# A nanobody against a mixed surface of helix and strand

The site on this ABM domain-containing protein from Myxococcota posed a problem of mixed chemistry. Nonpolar side chains from helices, strands and loops lay close to charged groups and backbone, so a binder had to cover greasy surface while compensating any polar group that it cut off from water.

Target sequence: MFGLFGTFVAVEGQREALTSKLLKVAELMEAVPACLLYVVSTSASQPDVVSVTEVWKDETAHGASLSMPGVRDLIRSTMPLVSSVPESTRFTPVGGKGLASLAGASNDAK

Starting nanobody: QVQLQESGGGLVQAGGSLRLSCTYSGQTLNIAAMGWFRQAPGKERETVATISMDYGFPQYADAVKGRFTISRDNAKDTVYLEMNSLKPEDTAVYYCASRDYGDDPDDYGNWGQGTQVTVSS

All structures and effects on binding described here were computed, and none was measured. Numbering runs sequentially along each chain rather than following an antibody scheme.

## 1. F57M

The CDR2 edit F57M was expected to leave binding about unchanged. The phenylalanine had rested against target F8, I75, T78, V82 and P86, of which methionine retained F8, I75 and P86. A flexible nonpolar chain could apparently stand in for the ring. The starting design remained the current lead.

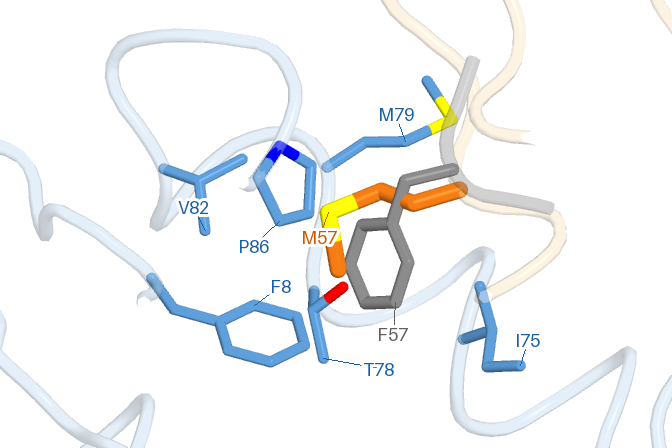
F57M is shown with the old side chain in gray, the new in orange, and target residues including F8, I75 and P86 in blue. The close-ups each come from a single predicted structure, whose polar contacts are dashed; some don't hold up in repeat predictions, and the text doesn't count them.

## 2. A32N and F57I

Together, A32N and F57I were expected to help, and this variant became the current lead. In CDR1, where alanine had lacked a lasting partner, N32 hydrogen-bonded to target S88. I57 kept target F8, I75 and P86 and exchanged T78 and V82 for M79. Binder Q59 also gained a bond to the backbone of target M79, while binder Y55 lost touch with target S88. Either edit could have supplied the benefit.

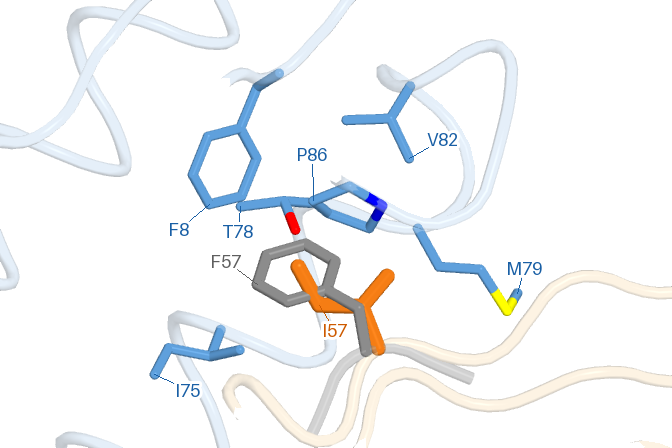
F57I is shown among target F8, I75, M79 and P86.

## 3. Y55L and I57R

Combining Y55L with I57R in CDR2 was expected to hurt greatly. Y55 had lain against target L4, G6, F8 and P86, hydrogen-bonding to target E54 and the G6 backbone. The variant could not be placed reliably, but a leucine side chain cannot form such bonds, and arginine would have brought charge to a nonpolar patch.

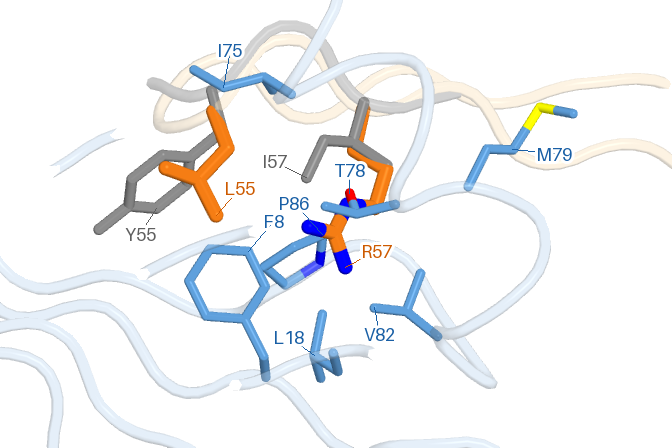
Y55L and I57R are laid onto the earlier design's pose near target F8, I75 and P86.

## 4. Y55R and P58A

The pair Y55R and P58A was also expected to hurt severely. It removed both the tyrosine ring and the CDR2 proline that had touched target M79. Arginine may have suited the tyrosine's largely nonpolar surroundings poorly, although no dependable structure supported that inference.

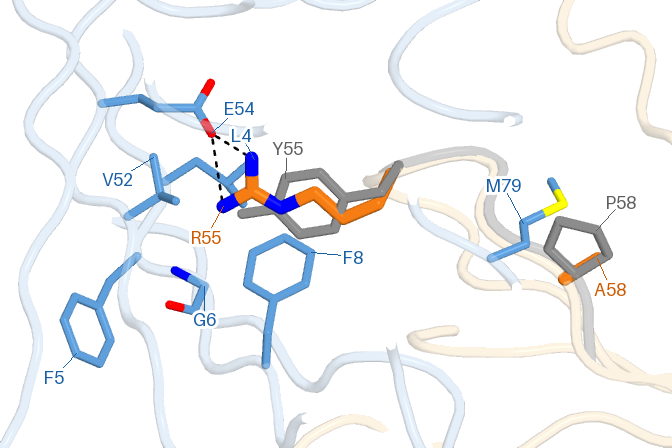
Y55R and P58A are shown with target L4, F8, E54 and M79.

## 5. D54L and P105R

D54L in CDR2, made with P105R in CDR3, was expected to hurt. Binder D54 had formed a salt bridge with target R90 and a hydrogen bond with S88, whereas P105 had only grazed target E87. Loss of the charge pair was one possible cause, but the new binding geometry was uncertain and the edits were not separated.

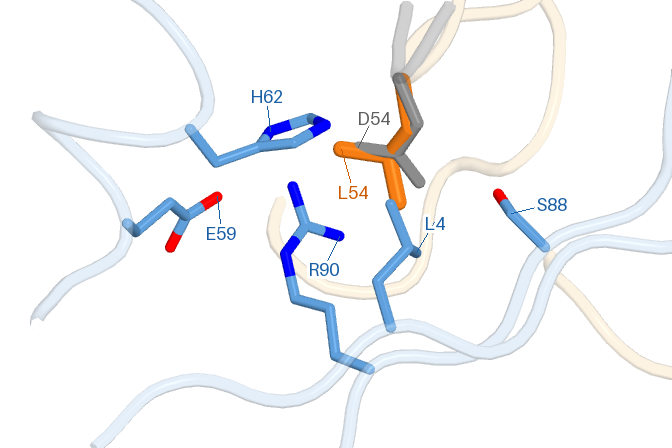
D54L is shown beside target L4, H62, S88 and R90.

## 6. G56L

On its own, G56L was expected to help, and it joined the current lead. This CDR2 glycine had made no persistent contact, while leucine reached L66 on a target helix. The gain probably came from burying nonpolar surface that glycine had no side chain to cover.

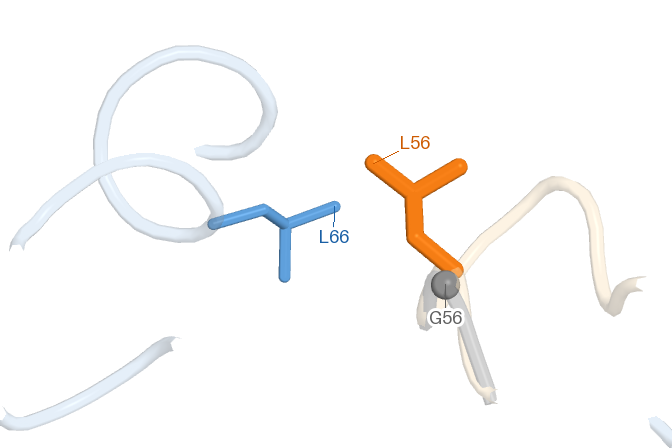
G56L is shown next to target L66.

## 7. I57L

The isomeric edit I57L was expected to help and was carried forward. Leucine preserved the contacts with target F8, I75, M79 and P86 and added R76. Since size and polarity hardly changed, moving the branch farther from the backbone presumably improved the fit against the helix.

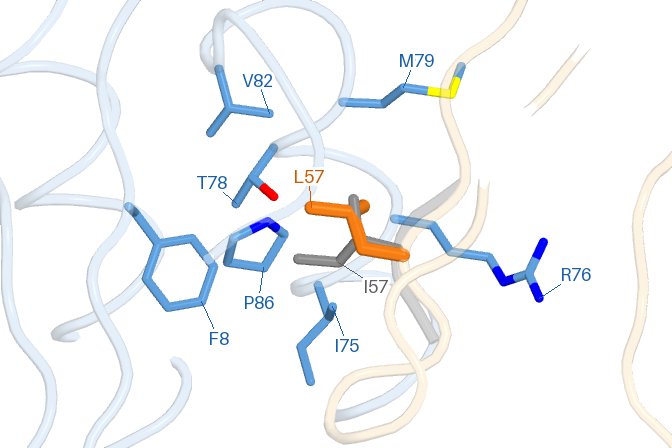
I57L is shown among target F8, I75, R76, M79 and P86.

## 8. D104P

No appreciable effect was expected from D104P in CDR3. The aspartate had only brushed target E87, and proline found no regular partner. Removing a like charge at this margin seemed to matter little, and the current lead stood.

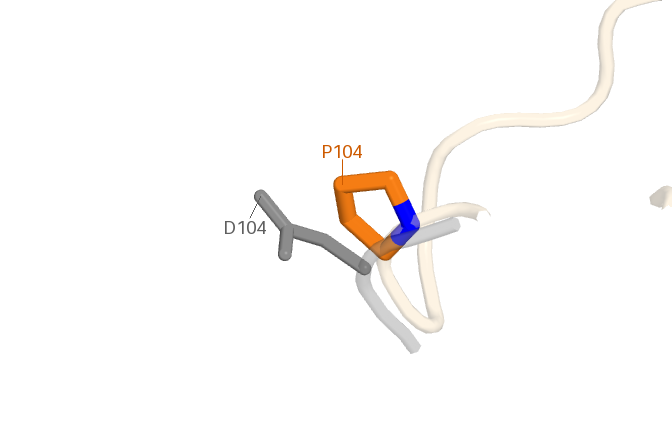
D104P is shown with no target residue close enough to be drawn.

## 9. A33E and Y55L

A variant carrying A33E and Y55L was expected to hurt binding badly, and its placement was unresolved. In CDR1, a charged side chain replaced an alanine that had scarcely reached target V85. Leucine again removed the tyrosine hydroxyl, a suitable partner for target E54. Both changes might have contributed.

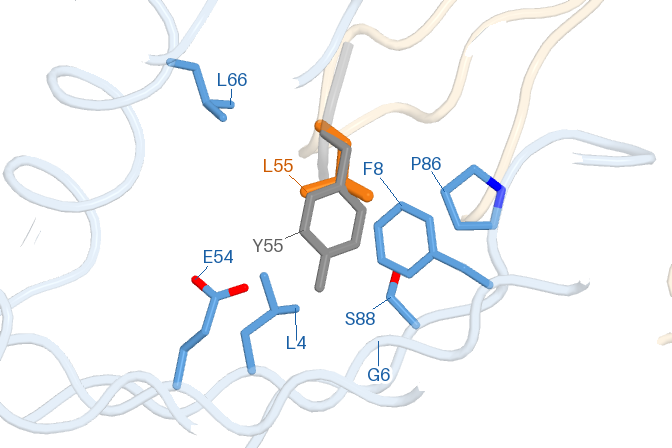
Y55L is laid onto the earlier design's pose near target L4, G6, F8 and E54.

## 10. Y55S and L57S

Introducing serines through Y55S and L57S was expected to hurt greatly. The original side chains had together covered target strand residues L4, G6 and F8 and helix residues I75, R76 and M79. No trustworthy pose emerged, but small polar serines would probably have left much of that surface bare.

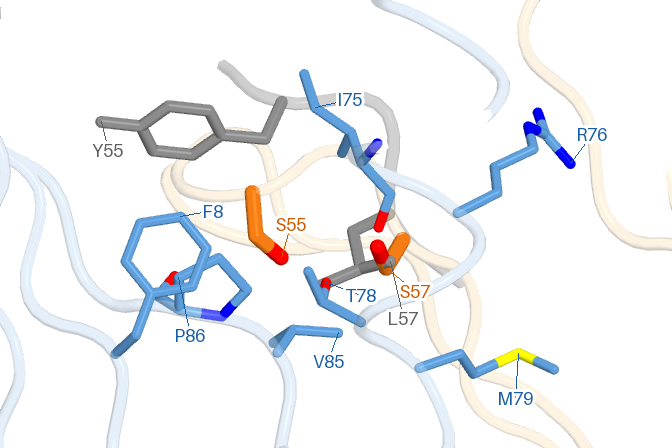
Y55S and L57S are laid onto the earlier design's pose near target F8, I75, M79 and P86.

## 11. S52D and P58A

The CDR2 edits S52D and P58A were expected neither to help nor to hurt overall, and were not kept. Binder D52 retained serine's contact with target P86 and added V85, while A58, like the proline, only skimmed the target. Binder P105 settled against target E87, but Y55 lost its bond to the target G6 backbone. These gains and losses may have cancelled.

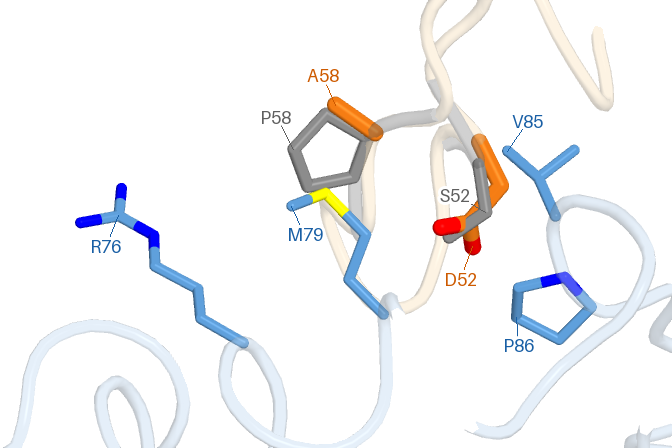
S52D and P58A are shown with target R76, M79, V85 and P86.

## 12. P58I

P58I was expected to hurt. Proline had lightly touched target R76 and M79, and isoleucine sat more firmly against M79. Binder T50 and L57 also gained contact with target V85, and binder R99 bonded to the backbone of target P86. These added contacts did not explain the setback.

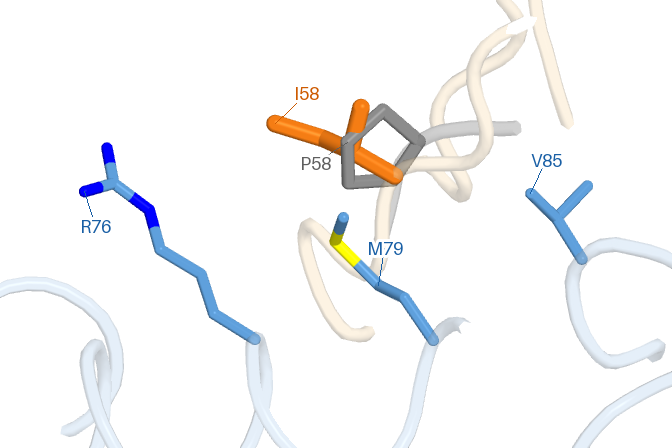
P58I is shown near target R76, M79 and V85.

## 13. Y55S and L56F

Pairing Y55S with L56F was expected to hurt severely. Serine lacked the reach of the tyrosine that had spanned target F8 and E54, and phenylalanine enlarged the side chain that had met target L66. Without a reliable pose, the effect of the new ring could not be judged.

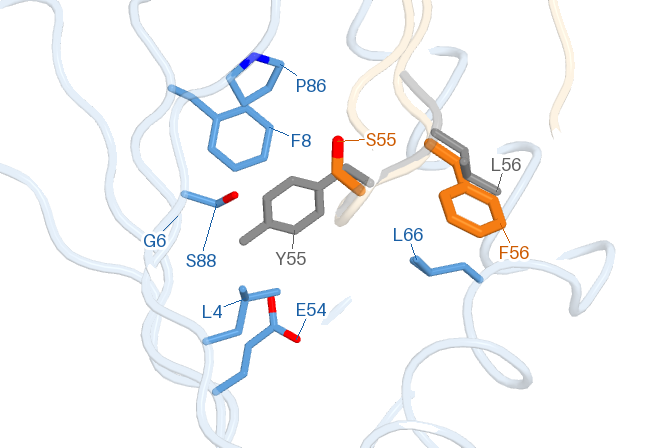
Y55S and L56F are shown with target F8, E54 and L66.

## 14. Y55N

The single edit Y55N was expected to hurt greatly, which isolated the importance of the tyrosine. Asparagine can hydrogen-bond, but was probably too short and polar to cover target L4, G6, F8 and P86 while reaching E54. Its own position could not be modelled with confidence.

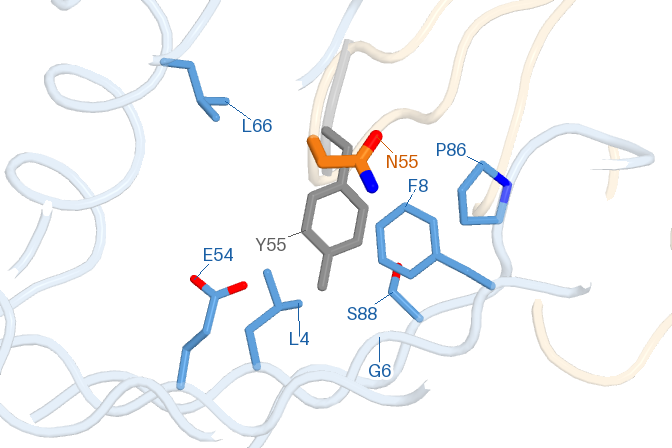
Y55N is shown among target L4, G6, F8, E54 and P86.

## 15. S52N

With S52N, the change was expected to hurt. Asparagine kept serine's contact with target P86 and added hydrogen bonds to that residue's backbone and to S88, but binder Y55 lost its hold on P86. The new bonds may not have repaid the disturbance to the tyrosine.

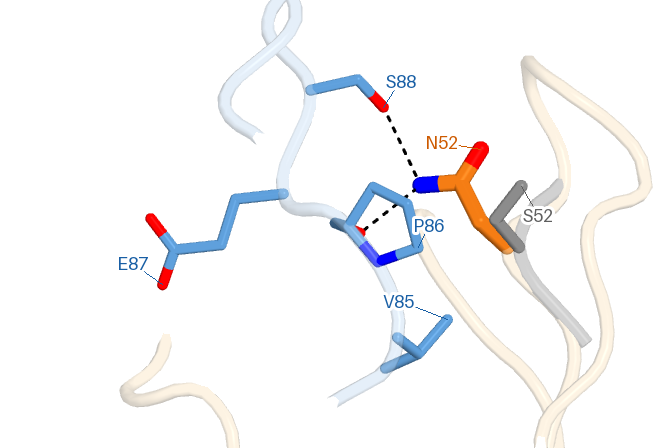
S52N is shown beside target V85, P86, E87 and S88.

## 16. D54L and P105K

Little net change was expected from D54L with P105K, so the current lead stayed. Leucine replaced the salt bridge to target R90 with simple packing and kept the backbone bond to H62, while K105 grazed target S84 in place of E87. Binder L29 and N32 gained hydrogen bonds as Y55 and Y101 lost others. The salt bridge thus seemed dispensable in this setting. Variant 5 had differed in both its parent design and its companion edit.

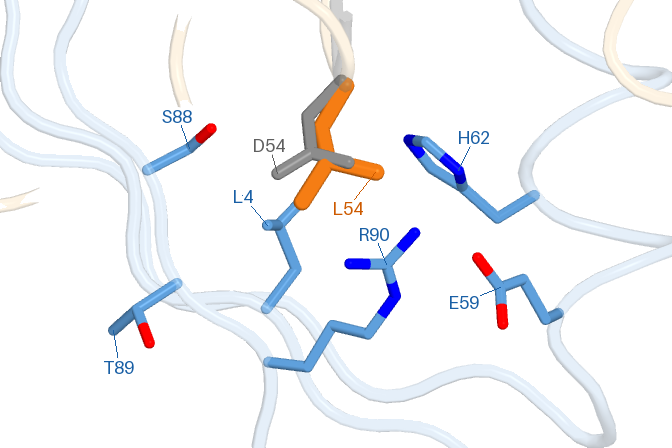
D54L is shown with target L4, H62, S88 and R90.

## 17. Q59N and Y101S

Shortening side chains through Q59N in CDR2 and Y101S in CDR3 was expected to help, and both entered the current lead. N59 gave up glutamine's bond to the target M79 backbone and only skirted the V82 to V85 loop. Y101 had lain along target S88, T89 and R90 and bonded to R90; serine instead bonded to T89 and the S88 backbone.

The backbones of binder L29 and I31 now bonded to target R90, binder N32 switched from target S88 to E87, and Y55 lost its bond to target G6. Removing the ring may have let CDR1 approach the strand, although neither edit was tested alone.

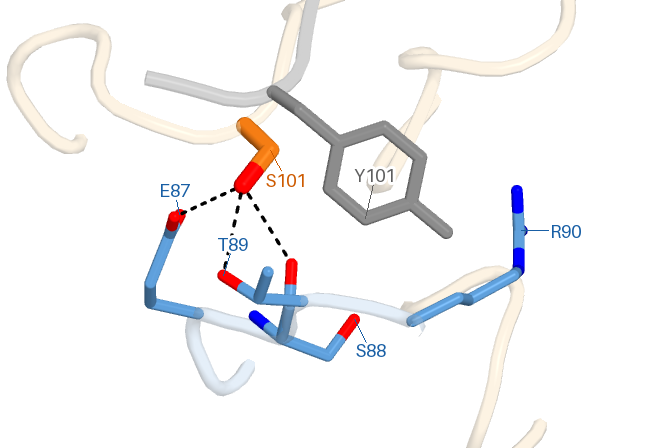
Y101S is shown along target E87, S88, T89 and R90.

## 18. N59Y

N59Y was expected to hurt. Like the asparagine, tyrosine made only glancing contact with the target loop, at S83 and V85. Its bulk bought no firm packing, but the contacts offered no clear cause for the loss.

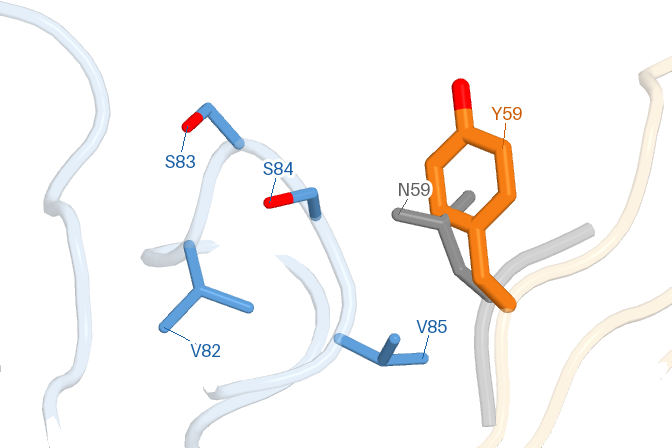
N59Y is shown near target V82, S83, S84 and V85.

## 19. S52N and L57F

Made together, S52N and L57F were expected to hurt greatly. N52 again bonded to target S88 and the P86 backbone. Phenylalanine left target I75 and R76 for V82 and V85, while binder Y55 lost target I75, P58 lost R76, and N32 lost its bond to E87. S52N had already been unfavorable alone, and withdrawal from the helix may have added to its cost.

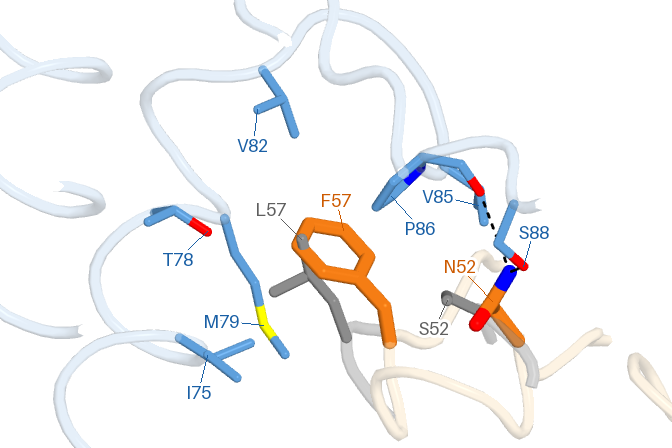
L57F and S52N are shown with target I75, M79, V85, P86 and S88.

## What the target favored

Variant 17 was the best design and was predicted to bind far better than the start, from which it differed by A32N, G56L, F57L, Q59N and Y101S.

Final nanobody: QVQLQESGGGLVQAGGSLRLSCTYSGQTLNINAMGWFRQAPGKERETVATISMDYLLPNYADAVKGRFTISRDNAKDTVYLEMNSLKPEDTAVYYCASRDSGDDPDDYGNWGQGTQVTVSS

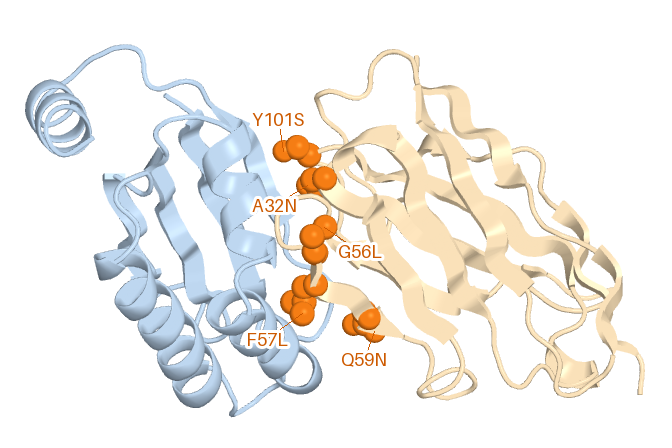
The whole final complex is shown with the target in pale blue, the binder in pale orange, and side chains that differ from the start as orange spheres.

The predictions favored a largely nonpolar CDR2 core. Tyrosine at binder position 55 laid its ring against target L4, G6, F8, I75 and P86 and bonded to E54. Leucine at 56 covered target L66, and leucine at 57 fitted against I75, R76, M79 and P86.

Along the target strand from E87 to R90, the favored design used polar partners: binder N32 and S101, the CDR1 backbone, and salt bridges from binder R99 to target E87 and from binder D54 to target R90, the latter replaceable in one setting.

The predictions argued most strongly against replacing Y55. They also disfavored asparagine at binder position 52, isoleucine at 58 and tyrosine at 59. Charged or polar residues at 57 appeared only alongside loss of Y55, so the case against them rested on chemistry. Extra contacts alone were no assurance of better predicted binding, particularly when they came with a disturbed core.